# Design review: a minibinder against a MazF family toxin

A phenylalanine on a loop of the target, flanked by charged residues, lay at the centre of the site addressed by this 81-residue helical minibinder. The target was the MazF family toxin component of a toxin-antitoxin system, possibly a single domain of it. All structures and binding outcomes described here were computed, and none was measured in an assay.

Target sequence: MDIKLKEIDKDTLEVGDVVGIARKVSYGWGLSFRHQLIIPAKITRITPKRTKFFTDKFGEHDKKEIFYECDGDAGNENYLAKSFKCLSDGIYELSELKRKDRISAISDEDLPEVAEHMKTMMKILEKYKEK

Starting binder sequence: GFKFDDKELKDLAKLLAKFASKKNAKYAKQLLKAARDGDDEKFNDAFSKFKSIVRKERGDKFNPNDVDQVYMFYEKIKERN

Modelled complex:
């Protein structure tokens, strides 16, 4: 999917404007993922020389910071970043269940449903097992 | 429950230690207290000041993705569930 984030011209910004701040999602195994979270933040102050911008998240930003528009492709970028985080967190939690010997505690009632979701996921992932 | 528990505060302190200096120690303490109290306004105020000092100390080597990991962790705990 081709994602083209729109950069905001900082000279157009006013207090109260909402900007997108791109930040990496930590995945816990040292690999960067190609998509980032675009986090909306509201401008709370701009210095008189416009060398610093303050937002209601992440504090201050200098003039080099890239702000993105929160609409358009920002939604697609967020969706992919969150999807990878969900997968990454799920792998970690399953590993913890296995390590703590909690897999055998899954009830007879829950086990068939868990197994069916696992089958569906692994069918999608089959093409990534090789190479 | 937005208030950080003891384990979450310990993890936050470890992250803050990566950027600690004599000049920002006051704000690191304020960040931990605000997280314990669930006080978003005080956390954001202290973080802005903490980050400003980190920026000045690192100069051209400053990378907002590094120090903003502190804020990403705060938001993760604040929005858990």
């Amino acid at each position: 999917m081709d994602i083209k984030l729109k950069e905001i011209d900082k000279d157009t910004l006013e207090v109260g404007d909402v900007v997108g701040i791109a930040r990496k999602v930590s995945y816990g195994w040292g690999l960067s993922f190609r998509h980032q979270l675009i986090i909306p933040a509201k401008i709370t102050r701009i210095t008189p020389k416009r060398t610093k911008f303050f937002t209601d998240k992440f504090g201050e930003h200098d003039k080099k910071e890239i702000f993105y528009e929160c609409d358009g492709d920002a939604g697609n970028e967020n969706y992919l970043a969150k999807s990878f985080k969900c997968l990454s967190d799920g792998i970690y939690e399953l590993s913890e269940l296995k390590r703590k010997d909690r897999i055998s505690a899954i009830s007879d009632e829950d086990l068939p449903e868990v197994a069916e979701h696992m089958k569906t996921m692994m069918k999608i992932l089959e093409k990534y097992k090789e190479k | 429950g937005f208030k950080f528990d003891d384990k979450e505060l310990k993890d936050l302190a470890k992250l803050l230690a990566k950027f600690a200096s004599k000049k920002n120690a006051k704000y690191a303490k304020q960040l931990l207290k605000a997280a314990r109290d669930g006080d978003d306004e005080k956390f954001n105020d202290a973080f802005s000041k903490f980050k400003s000092i980190v920026r000045k100390e690192r100069g051209d080597k400053f990378n907002p993705n590094d120090v903003d990991q502190v804020y990403m962790f705060y938001e993760k705990i604040k929005e858990r569930n």

Every mutation was made in the binder. Each mutant was built from and compared with the parent, meaning the best design up to that point.

## Helix 3 and the charged edge of the site

The first mutant changed Lys51 to Glu. This helix 3 lysine hydrogen bonded to the target backbone at Phe58 and Glu60, although it lay near the like charge of target Arg23. The mutation was predicted to weaken affinity greatly, and no reliable bound arrangement emerged. Reversing the charge might have relieved repulsion from Arg23, but glutamate cannot donate hydrogen bonds to backbone carbonyls, and it would have approached the acidic Glu60. Those costs probably dominated.

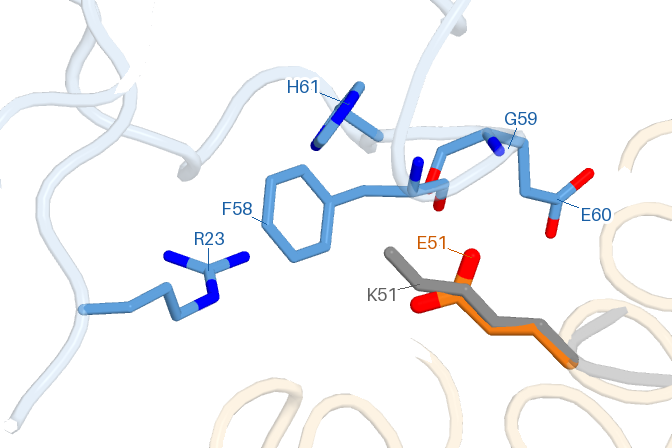
Lys51 to Glu, overlaid on the parent's pose, with the old side chain in gray, the new one in orange and target residues, including Arg23, Phe58 and Glu60, in blue. Throughout, dashed lines are the polar contacts of just the one model drawn; the text counts only contacts that most of the models share.

The next mutant combined Ser48 to Phe with Asp68 to Lys. Ser48 only grazed target Phe54, Gly59 and Glu60, while Asp68, on helix 4, rested against target Phe58 and Arg23 and formed a salt bridge with the arginine. Engineered into the parent, the pair loosened predicted binding severely, and the binder could not be placed with confidence. Facing Arg23 with another positive charge was a plausible cause, though the added bulk at position 48 could also have contributed.

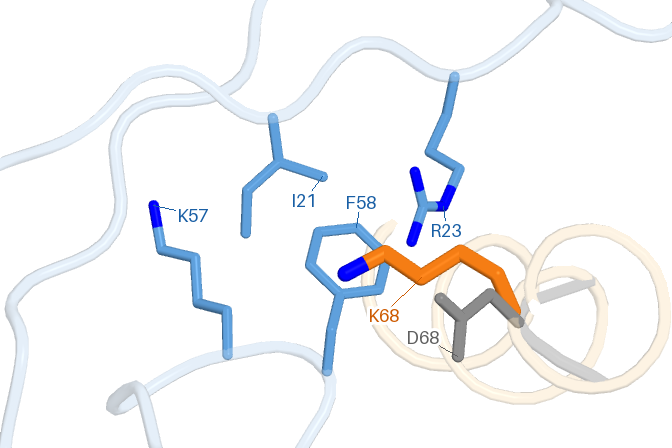
Asp68 to Lys, overlaid on the parent's pose, with target Ile21, Arg23, Lys57 and Phe58.

Asn44 to Asp altered a helix 3 residue in light contact with target Asp56 and Lys57. With this mutation, the modelled complex seemed more loosely bound. The aspartate kept only a marginal contact with Asp56, while binder Asn65 gained packing and a backbone hydrogen bond at target Lys24. Replacing a neutral amide with a negative charge beside Asp56 probably cost more than that distant gain returned.

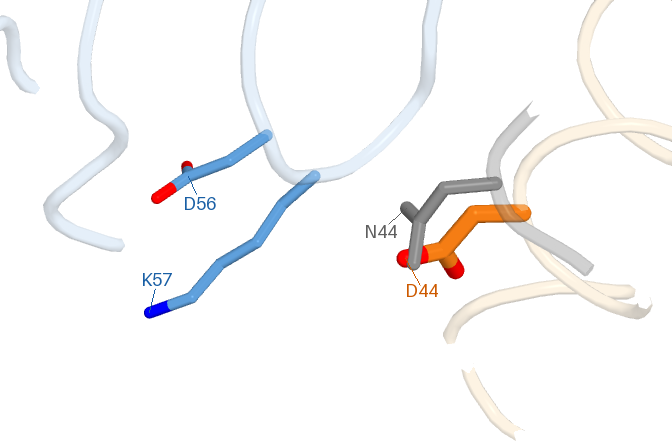
Asn44 to Asp, with target Asp56 and Lys57.

## Helix 4 and the packing around target Phe58

Tyr71 to Gln replaced a helix 4 ring that lay against target Lys57 and Phe58. The mutation likely made the design a much tighter binder, according to the prediction, and this mutant became the parent. Glutamine kept the packing against both residues and added a hydrogen bond to the Phe58 backbone. Binder Asn44 also settled against target Asp56 and Lys57, hydrogen bonding to the Asp56 backbone. A slimmer, polar side chain apparently suited the exposed main chain of this loop and may have let helix 3 fit more closely.

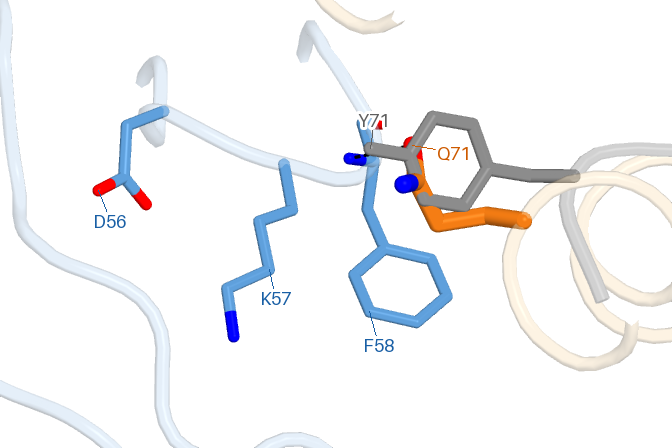
Tyr71 to Gln, with target Asp56, Lys57 and Phe58.

Gln71 to Trp was then paired with Met72 to Asp. Gln71 held the loop contacts just described, and Met72 reached across target Arg23, Leu37, Ile39 and Phe58. Together the mutations sharply weakened computed affinity. Tryptophan lay against target Asp56, Lys57 and Phe58 without the backbone hydrogen bond, and Asp72 merely brushed Phe58. Binder Asn44 switched backbone partners, and binder Arg55 lost its hydrogen bond to target Glu60. Placing a carboxylate at a largely hydrophobic patch was probably costly, but its effect could not be separated from that of the tryptophan.

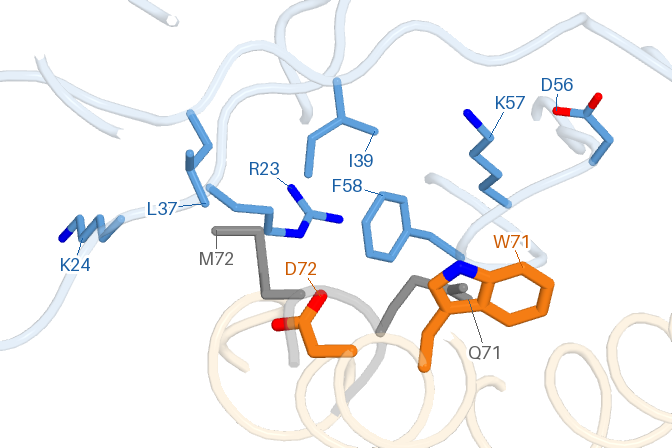
Gln71 to Trp and Met72 to Asp, with target residues including Arg23, Leu37, Ile39, Lys57 and Phe58.

Another mutant combined Gln71 to Tyr with Lys76 to Phe. In the parent, Gln71 was bonded to the target's Phe58 backbone, and Lys76 sat near the like charge of target Lys85. Introducing the pair loosened predicted binding. Phe76 rested against Lys85, but the tyrosine made no backbone hydrogen bond, and binder Asn44 and Glu75 both lost their packing with target Lys57. Giving up the glutamine was the likely cause, since that exchange had already been examined alone. The contribution of Phe76 remained uncertain.

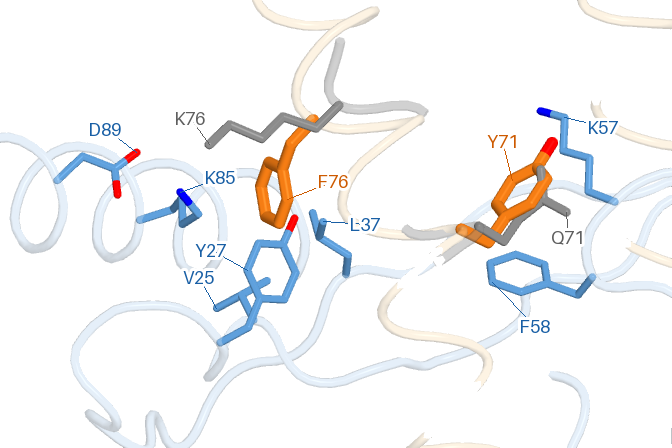
Gln71 to Tyr and Lys76 to Phe, with target residues including Lys57, Phe58, Lys85 and Asp89.

Phe47 to Trp came together with Met72 to Ala. Both original side chains touched target Phe58, and the methionine also covered target Arg23, Leu37 and Ile39. With these mutations, the computed complex seemed far more loosely bound and had no dependable geometry. Enlarging one side chain while truncating the other may have spoiled the fit around Phe58, although neither could be blamed individually.

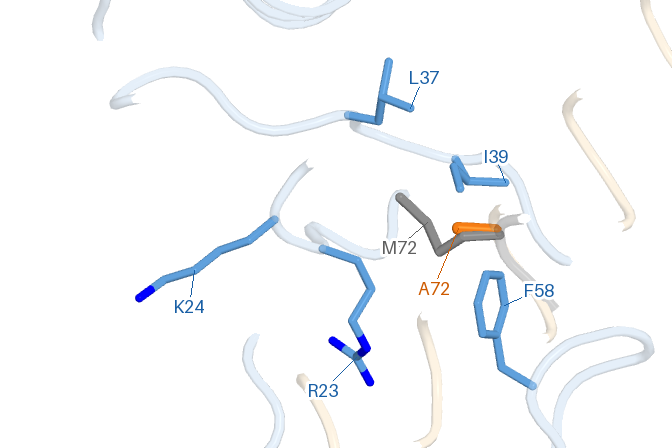
Met72 to Ala, overlaid on the parent's pose, with target Arg23, Lys24, Leu37, Ile39 and Phe58.

## From helix 1 to the loop-facing side of helix 4

Leu15 to Met changed a helix 1 residue that had no persistent contact with the target. The mutant was predicted to be neither appreciably tighter nor looser, and the parent was retained. Methionine also stayed clear of the target, as was reasonable for a conservative hydrophobic exchange away from the interface.

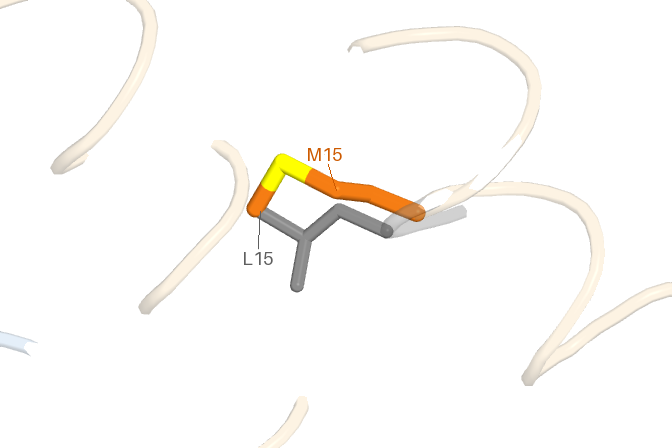
Leu15 to Met, with no target residue near enough to be drawn.

Gln71 to Phe returned to the side chain that touched target Lys57 and Phe58 and bonded to the latter's backbone. This mutation weakened predicted affinity. Phenylalanine preserved the packing but could not supply the hydrogen bond. Binder Asn44 gained backbone bonds along the loop, whereas binder Gln69, Met72 and Glu79 lost their respective links to target Lys24, Leu37 and Lys82. Every design with an aromatic residue at position 71 had trailed the glutamine parent, suggesting that the loop rewarded a well-placed amide more than a broad ring.

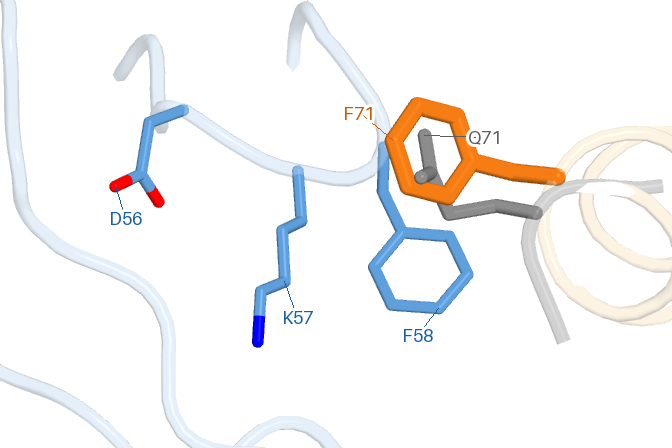
Gln71 to Phe, with target Asp56, Lys57 and Phe58.

Glu75 to Trp, a turn further along helix 4, replaced a residue that lay against target Lys57 and formed a salt bridge with it. Built into the parent, it loosened modelled binding greatly. The indole contacted target Lys57 and Phe58, but the salt bridge disappeared, as did the packing of binder Asn44 against Lys57. The large ring may have disturbed the seating of the loop, so the result did not establish that the charge itself was needed.

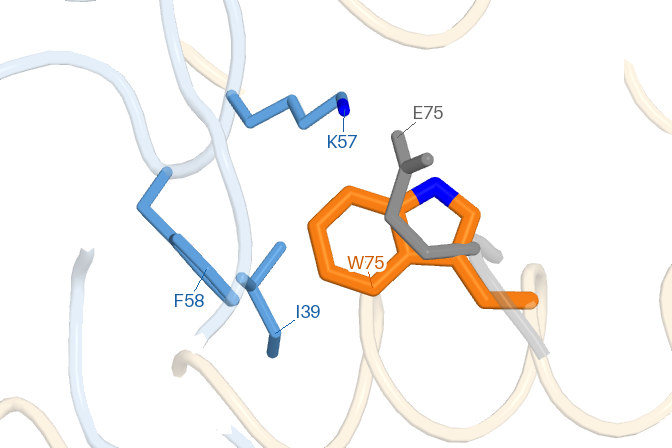
Glu75 to Trp, with target Ile39, Lys57 and Phe58.

## Around target Arg23 and Lys24

Gln69 to Thr altered a helix 4 residue that hydrogen bonded to the backbone of target Lys24. With threonine there, the predicted complex seemed more loosely bound. The new residue made no lasting target contact, probably because its short side chain could not span the distance that glutamine had covered.

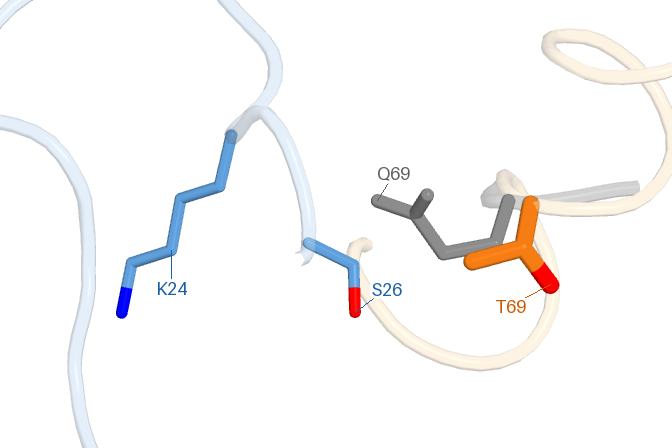
Gln69 to Thr, with target Lys24 and Ser26.

Pro64 to Asp and Asn65 to Gln were made together near the start of helix 4. Both original residues skimmed target Arg23, and Asn65 also lightly touched target Lys24. The pair left expected binding about the same and was not carried forward. Gln65 leaned on Arg23 and hydrogen bonded to the Lys24 backbone. Asp64 formed a salt bridge with Arg23 but also approached the target's acidic Asp62 and Glu65, so repulsion may have offset the added contacts.

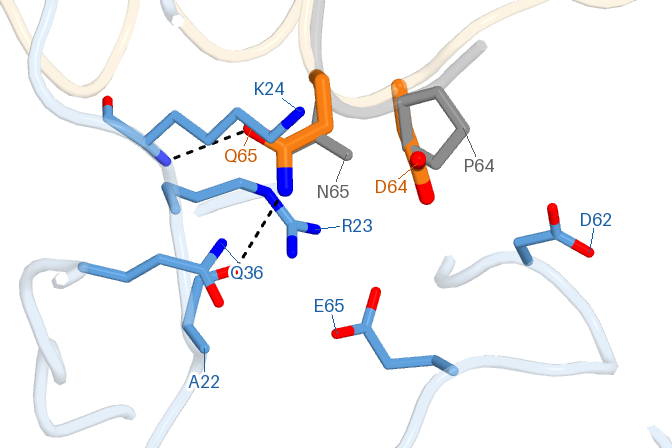
Pro64 to Asp and Asn65 to Gln, with target residues including Arg23, Lys24, Asp62 and Glu65.

## Between target Lys57 and the strands

Glu75 to Ile revisited the binder's salt bridge and packing with target Lys57. The mutation left predicted affinity essentially as it was, and the parent was kept. Isoleucine contacted target Ile39 and Phe58 instead, apparently making up for the ion pair with hydrophobic packing. Set beside the tryptophan result, this suggested that size and shape mattered more than charge at position 75.

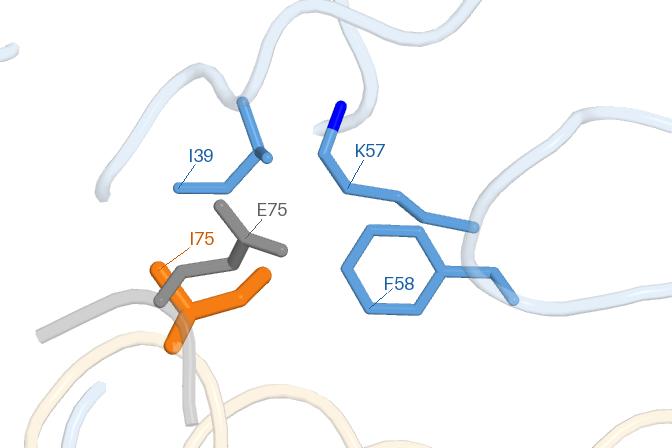
Glu75 to Ile, with target Ile39, Lys57 and Phe58.

Asn44 to Tyr was combined with Asp68 to Glu. Asn44 sat against target Asp56 and Lys57 and bonded to the Asp56 backbone, while Asp68 touched target Phe58 and paired with target Arg23. Engineered into the parent, these mutations loosened computed binding drastically, leaving no trustworthy placement of the binder. Tyrosine may have been too large for the loop, or the longer acid may have misaligned the salt bridge. The double mutant could not distinguish these possibilities.

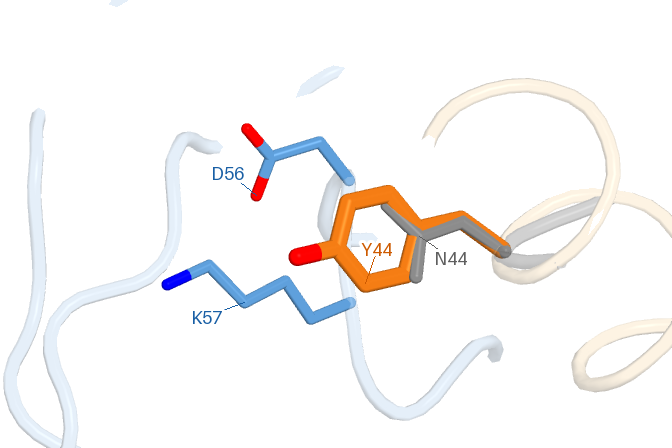
Asn44 to Tyr, overlaid on the parent's pose, with target Asp56 and Lys57.

Asn65 to Gln appeared again, this time with Met72 to Val. Asn65 made only glancing contact with target Arg23 and Lys24, and Met72 spanned target Arg23, Leu37, Ile39 and Phe58. With this pair, the modelled complex seemed more tightly bound, and both mutations passed into the parent. Gln65 lay against Arg23 and Lys24 and hydrogen bonded to the target backbone at Ala22 and Lys24. Valine kept the methionine's partners except Leu37, and binder Lys76 gained packing against target Lys85. The longer amide plausibly reached the backbone better while valine preserved the hydrophobic contact, but neither mutation was examined alone.

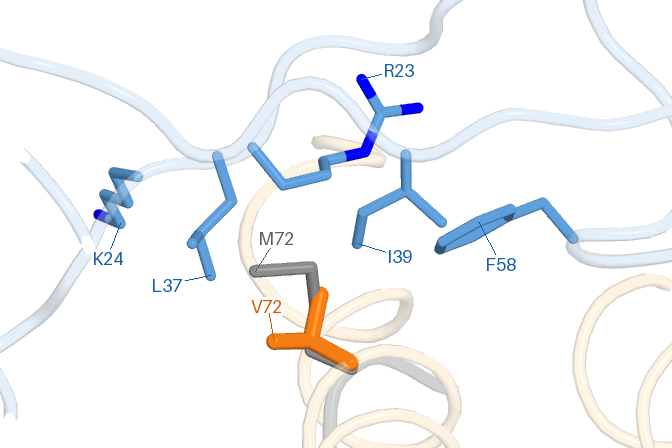
Met72 to Val, with target Arg23, Lys24, Leu37, Ile39 and Phe58.

## The target helix and the central loop

Glu79 to Asp shortened a helix 4 side chain that formed a salt bridge with Lys82 on a target helix. The mutant was predicted to bind about as tightly as the parent and was not adopted. Aspartate made no sustained target contact, which implied that this peripheral ion pair had contributed little, as is common for solvent-exposed salt bridges.

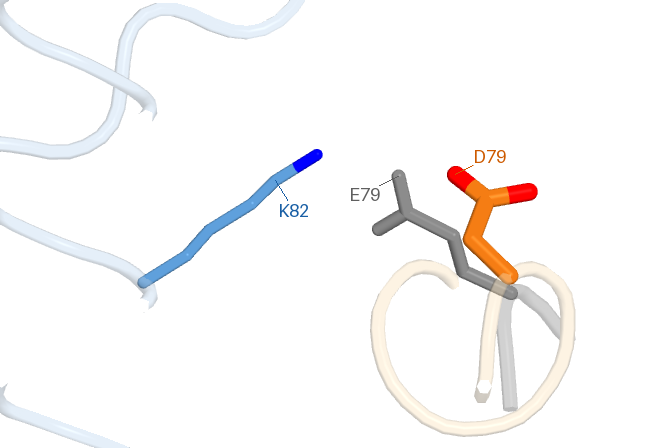
Glu79 to Asp, with target Lys82.

Phe47 to Leu replaced the helix 3 ring that rested against target Phe58. The mutation weakened predicted affinity by a large margin. Leucine held no steady contact with the target, and binder Asn44 lost its packing against target Lys57. Hydrophobic character alone seemed insufficient here, with the reach and flat face of phenylalanine probably needed to meet Phe58.

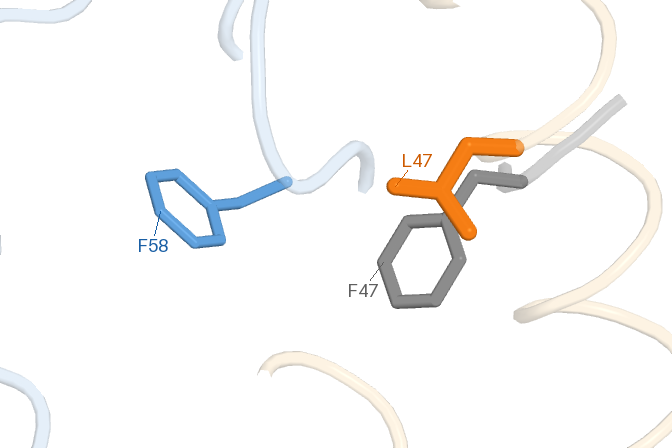
Phe47 to Leu, with target Phe58.

## The interface as a whole

The best design carried Asn65 to Gln, Tyr71 to Gln and Met72 to Val. It was predicted to bind far more tightly than the starting design, and its interface was modelled with confidence.

Final binder sequence: GFKFDDKELKDLAKLLAKFASKKNAKYAKQLLKAARDGDDEKFNDAFSKFKSIVRKERGDKFNPQDVDQVQVFYEKIKERN

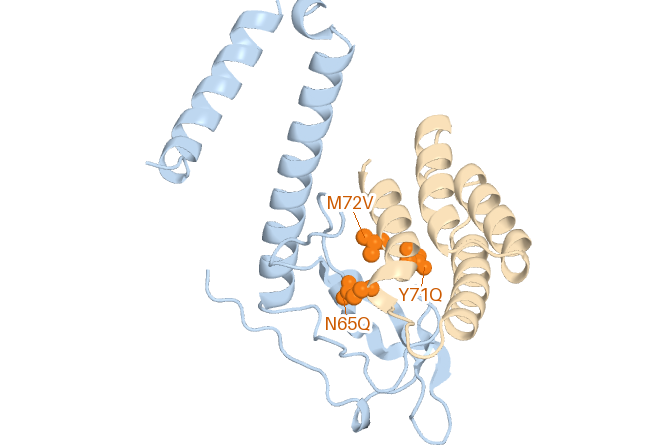
The whole final complex, with the target in pale blue, the binder in pale orange and the side chains that differ from the start as orange spheres.

The predictions favored a binder that packed closely around target Phe58 and hydrogen bonded to the exposed backbone nearby. The preferred packing came from phenylalanine at binder position 47 and a moderately sized hydrophobic residue, valine or methionine, at 72. Binder Asn44, Lys51, Arg55 and Gln71 engaged the target backbone from Asp56 to Glu60, while glutamines at 65 and 69 reached the backbone around target Lys24. Binder Asp68 paired with target Arg23 and appeared worth keeping, although it was changed only in double mutants. Position 75 accepted glutamate or isoleucine, and the salt bridge from position 79 seemed dispensable.

The predictions disfavored acidic replacements at 44 and 51, aromatic rings at 71, tryptophan at 75, leucine at 47 and threonine at 69. Aspartate or alanine at 72, lysine or glutamate at 68, and bulkier aromatics at 44, 47 or 48 were also suspect, but only on the evidence of paired mutations.